# Shaping a minibinder for YhbY, substitution by substitution

YhbY is an RNA-binding protein involved in ribosome assembly, and this version came from Piscirickettsiaceae. The binding site spanned helices, strands and a loop, mixing hydrophobic patches with positively charged side chains.

Target sequence: MSKNQKLSIQQIKFLRGIAHGLNPVVTIGINGVTDSLMEEVESSLAHHELLKIKLAAAERDDRKTIIDHVVQQTGSQLVQSIGKVFVIFRAKEKSEIILPK

Starting binder, 85 residues: SVDEAKKEIAKILRGYYFGSRINEEHLIEALKEFFKENPEAQERFYEILEDIRKNLKEYGFGDVPKEMVEDILDDAKRVLEKINQ

The binder's first helix and the following loop lay against target R16, H20 and S81, while its fourth helix reached target I82, G83 and R60. Every structure and outcome here was predicted by computer, with nothing measured in a lab. Each mutant was compared with the parent sequence, meaning the best design up to that point.

## D71N

D71N weakened predicted binding. The aspartate, in the binder's fourth helix, had rested against target G83. Asparagine kept the shape and removed the charge, but the mutant could not be placed reliably, leaving the cause unclear.

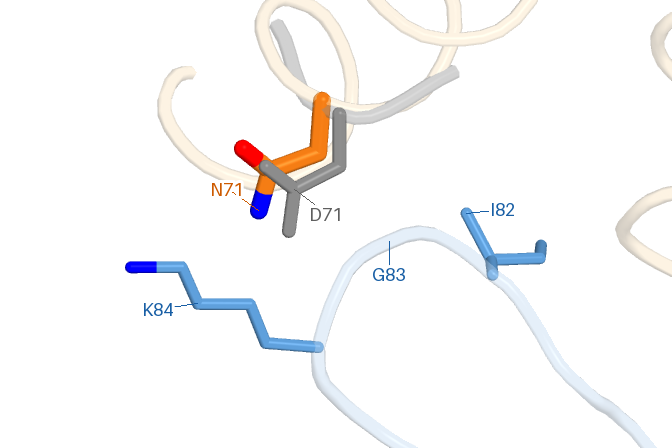
D71N overlaid on the parent's pose near target I82, G83 and K84, with the old side chain gray, the new one orange and target residues blue. The close-ups each come from a single predicted structure, whose polar contacts are dashed; the description keeps to bonds found in a majority of the models.

## I22L/P65Y/D75E

Predicted binding was weaker with I22L/P65Y/D75E, and the binding geometry was uncertain. Binder I22 had touched target I12 and L78, while binder P65 only grazed target H20. Binder D75 had formed a salt bridge to target R60 and a hydrogen bond to the G83 backbone, an arrangement that a longer glutamate may have strained.

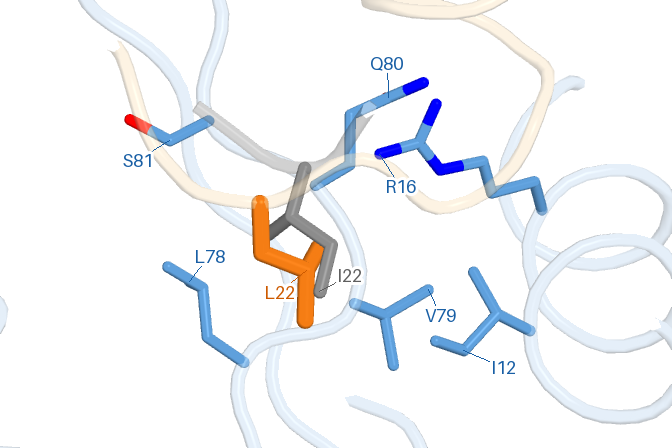
I22L overlaid on the parent's pose among target I12, R16, L78 and S81.

## R21M/E25H/D75L

R21M/E25H/D75L gave weaker predicted binding, with no dependable model of the complex. The backbone of binder R21 had hydrogen-bonded to target R16, and binder E25 had touched target K64. Leucine could not reproduce the salt bridge from binder D75, a plausible cost, though this mutant did not isolate it.

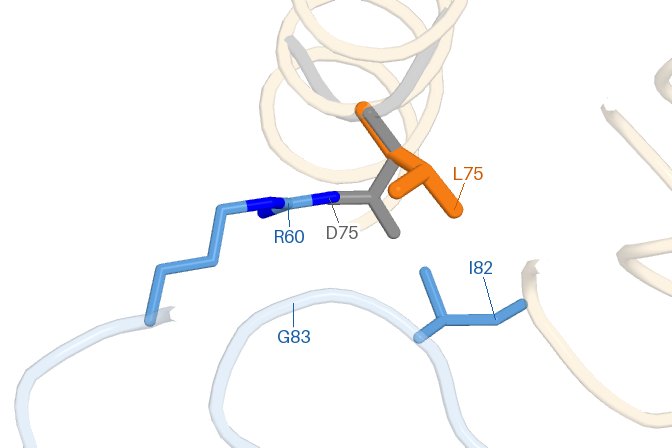
D75L overlaid on the parent's pose beside target R60, I82 and G83.

## Y17W/I22V/I72E

The Y17W/I22V/I72E mutant was predicted to bind more weakly, in an uncertain orientation. It enlarged the binder ring that had met target H20 and I82, and shortened the loop side chain beside target I12. It also put a charge where binder I72 had touched the target's hydrophobic I82, probably a poor match.

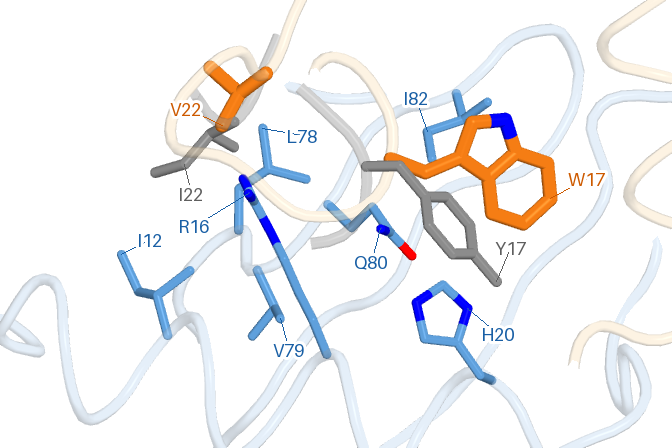
Y17W and I22V with target I12, R16, H20 and I82.

## D63L/D71Q/D75Q

Together, D63L/D71Q/D75Q weakened predicted binding. The binder's three aspartates had contacted target H20, G83 and R60, respectively. Removing so much negative charge near a basic surface may have hurt, but the mutant's structure was too uncertain to tell.

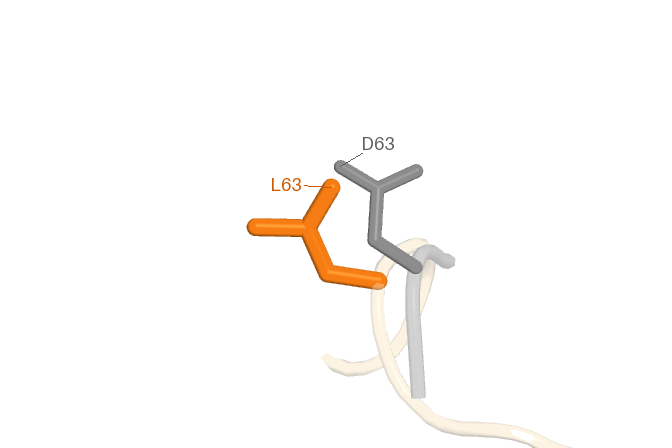
D63L overlaid on the parent's pose, with no target residue close enough to draw.

## N23S

N23S left predicted binding about the same and was not kept. This binder loop residue had only brushed target L78 and S81, so it probably had little to lose, although the serine mutant could not be positioned with confidence.

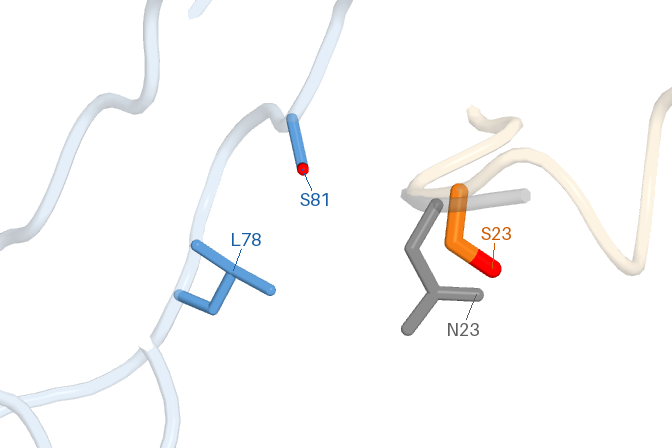
N23S beside target L78 and S81.

## R78Y

R78Y strengthened predicted binding and entered the parent sequence. The arginine, in the binder's fourth helix, had held a positive charge close to target R60. Tyrosine kept the contact with R60 and added a hydrogen bond to target D61, while binder I22 picked up target V79. Relief of charge repulsion was a likely reason for the gain.

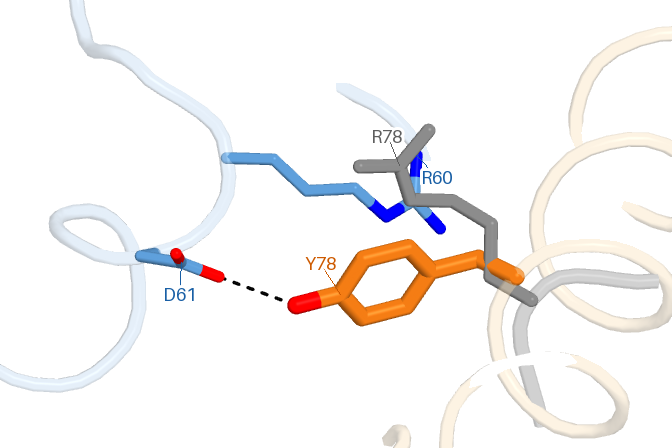
R78Y beside target R60 and D61.

## Y17Q/E25R/D71S

With Y17Q/E25R/D71S, predicted binding became much weaker, and no trustworthy arrangement emerged. The binder lost the aromatic ring that had lain against target H20 and I82, along with the aspartate beside target G83. E25R may also have introduced repulsion with target K64.

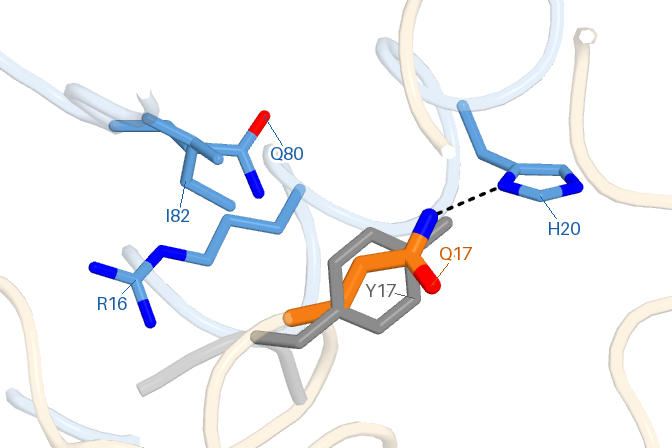
Y17Q with target R16, H20, Q80 and I82.

## I22R/D71L/I72L

I22R/D71L/I72L led to weaker predicted binding. Binder R22 kept the contacts with target I12, L78 and S81 but lost those with V79, Q80 and R16. In the fourth helix, L71 met target V85 in place of G83, and L72 scarcely reached target I82. A looser fit along the target strand may have been responsible.

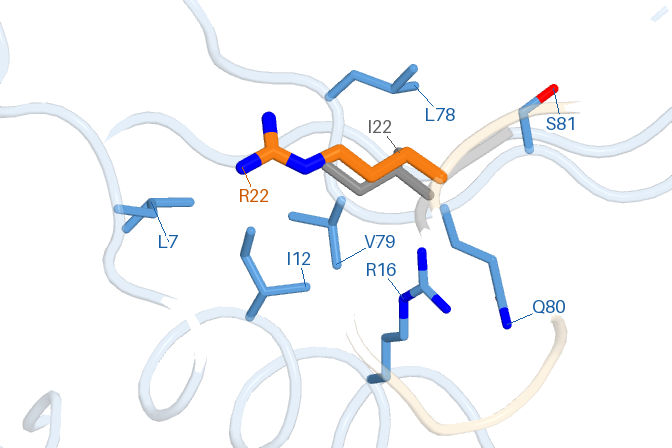
I22R among target I12, R16, L78, V79 and S81.

## F18W

Predicted binding grew stronger with F18W, which was carried forward. The phenylalanine, in the binder's first helix, had only skimmed target K13 and R16, whereas the larger tryptophan settled against target H20. Binder Y17 shifted a backbone hydrogen bond from target Q80 to H20 and left I82, and binder I22 lost target I12. The added contact around H20 apparently outweighed those losses.

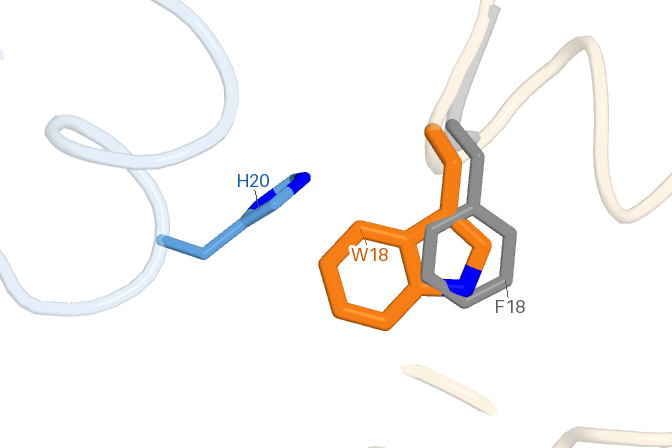
F18W beside target H20.

## Y17L/R21E/D71G

Y17L/R21E/D71G made predicted binding much weaker. Binder Y17 had both packed against and hydrogen-bonded to target H20, while leucine made only a backbone hydrogen bond to target Q80. Binder E21 retained the backbone bond to target R16, and binder G71 hardly reached target G83. Losing the H20 contacts and placing flexible glycine in a helix could both have contributed.

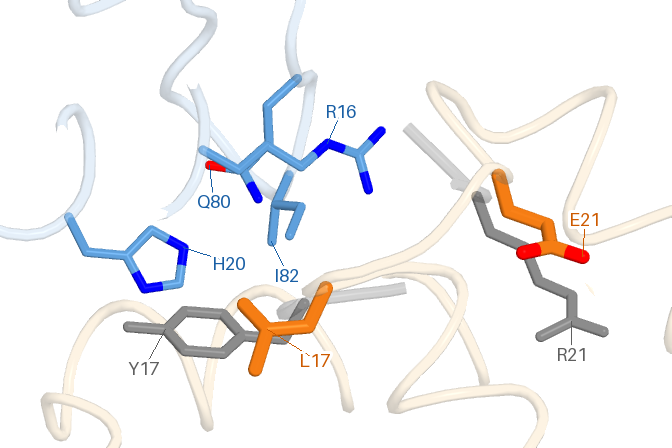
Y17L and R21E with target R16, H20, Q80 and I82.

## Y16H

The single substitution Y16H weakened predicted binding sharply. Histidine, in the binder's first helix, still touched target I82 and kept the backbone hydrogen bond to target R16. However, tyrosine's hydrogen bond to the target S81 backbone disappeared, as did one from binder G15 to target R16. The shorter side chain probably could not match the reach of tyrosine's hydroxyl.

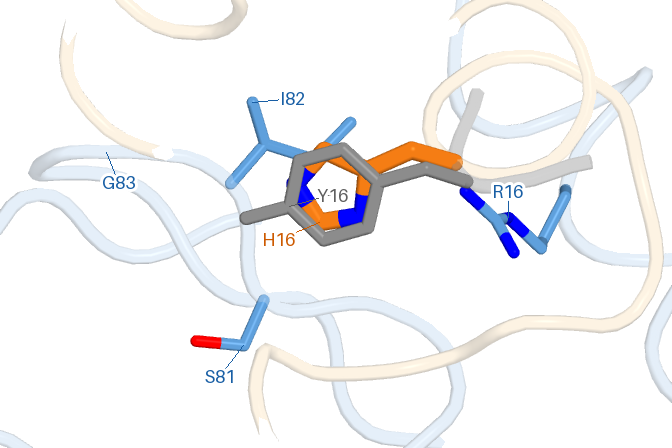
Y16H with target R16, S81, I82 and G83.

## R21V/I22Q/D71N

R21V/I22Q/D71N produced much stronger predicted binding and became the parent sequence. Binder Q22 left target L78, V79 and S81 for I9 and I12, and its backbone bonded to target R16 as binder V21 let go. Binder N71 touched target I82 as well as G83. Elsewhere, binder E67 gained a salt bridge to target K54, and several backbone hydrogen bonds rearranged.

No single substitution could take the credit. D71N alone had weakened predicted binding in the starting design, so either its effect depended on context or its companions outweighed it.

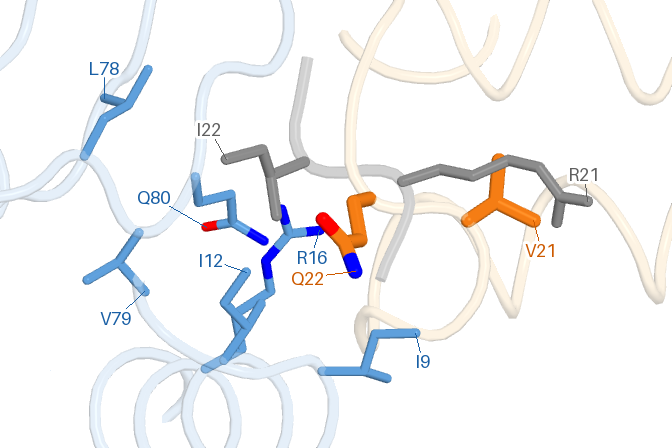
I22Q and R21V among target I9, I12, R16 and L78.

## G19D/D63L/Y78W

Predicted binding was far weaker for G19D/D63L/Y78W. Binder D19 formed a salt bridge with target K13, where glycine had made little contact. Binder L63 kept the backbone bond to target H20, and binder W78 stayed against target R60, which also gained a salt bridge from binder E24. These contacts did not explain the drop, but the loop may have needed glycine's flexibility.

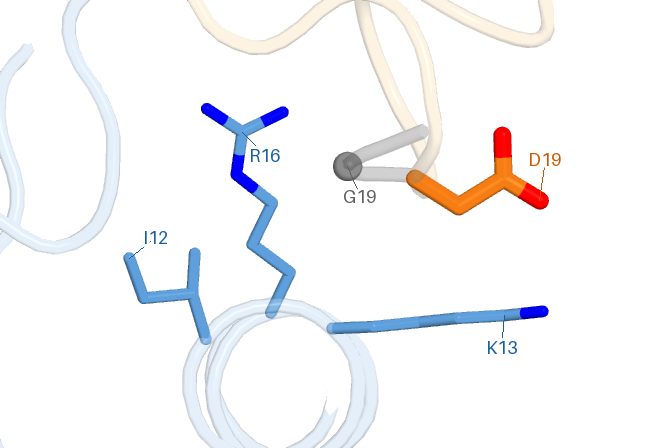
G19D near target I12, K13 and R16.

## G19T

On its own, G19T greatly weakened predicted binding. Threonine added contact with target K13, while binder I72 lost target I82. Both replacements for this glycine had thus gained a contact in mutants that fared badly, suggesting that the loop needed a backbone shape or close approach that only glycine allowed.

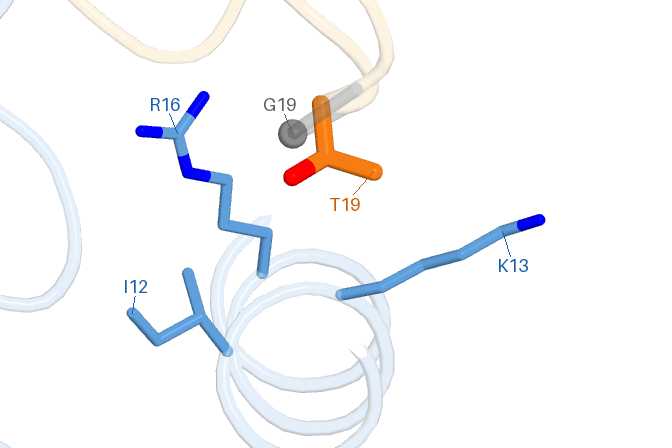
G19T near target I12, K13 and R16.

## Y16V/S20E/Y78F

The Y16V/S20E/Y78F mutant had much weaker predicted binding and no reliable placement. Binder S20 had only grazed target K13, and binder Y78 had leaned on target R60. Valine could not supply tyrosine's hydrogen bond to target S81, so the earlier Y16H result made Y16V the leading suspect.

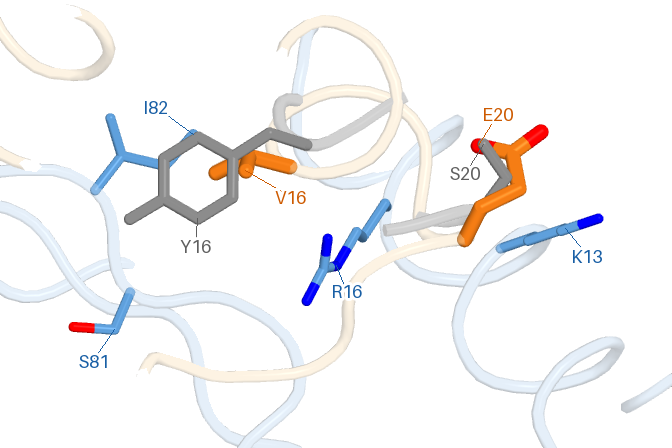
Y16V and S20E with target K13, R16, S81 and I82.

## E67D

Predicted binding was essentially unchanged by E67D, and the parent sequence stayed as it was. The shorter aspartate, in the binder's fourth helix, lost the salt bridge to target K54 and found no steady replacement. That bridge therefore seemed to contribute little.

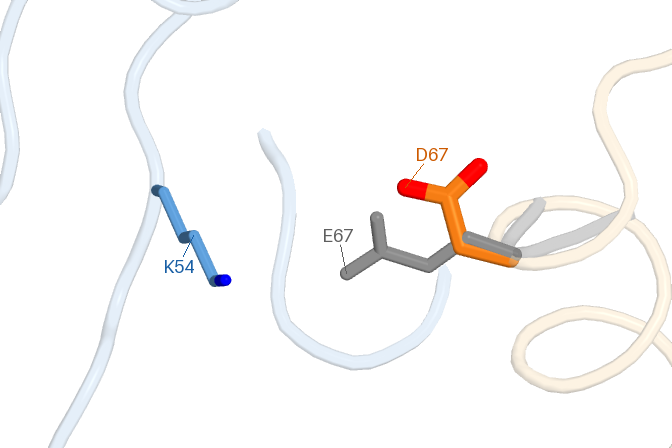
E67D near target K54.

## The best design: F18W/R21V/I22Q/D71N/R78Y

The best design carried F18W/R21V/I22Q/D71N/R78Y. Its predicted binding was much stronger than that of the starting binder, and its interface was modelled with confidence.

Final sequence: SVDEAKKEIAKILRGYYWGSVQNEEHLIEALKEFFKENPEAQERFYEILEDIRKNLKEYGFGDVPKEMVENILDDAKYVLEKINQ

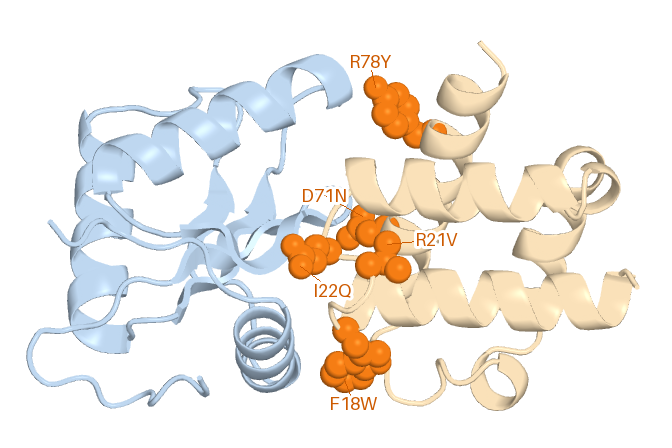
The whole final complex, with the target pale blue, the binder pale orange and the side chains that differ from the start as orange spheres.

## What YhbY wants from a binder

The predictions favored an aromatic cluster in the binder's first helix. Y16 reached the target S81 backbone and lay against I82, while binder Y17 and W18 engaged target H20. In the following loop, they favored glycine at position 19, with V21 and Q22 supported only as a package with N71. That glutamine rested against target I9 and I12.

Along the fourth helix, the preferred design covered target I82 with hydrophobic M68 and I72 and neutral N71. It met target R60 with a short acid, D75, and an uncharged ring, Y78. The evidence for binder Y17, I72 and D75 came only from combined substitutions, so it was less direct than that for Y16, W18, G19 and Y78.

The predictions argued against shortening binder Y16, adding a side chain at G19, or placing a positive charge beside target R60. Extra salt bridges to target K13 or K54 brought no evident benefit. Overall, they favored aromatic packing and well-placed hydrogen bonds, with the loop's glycine left intact.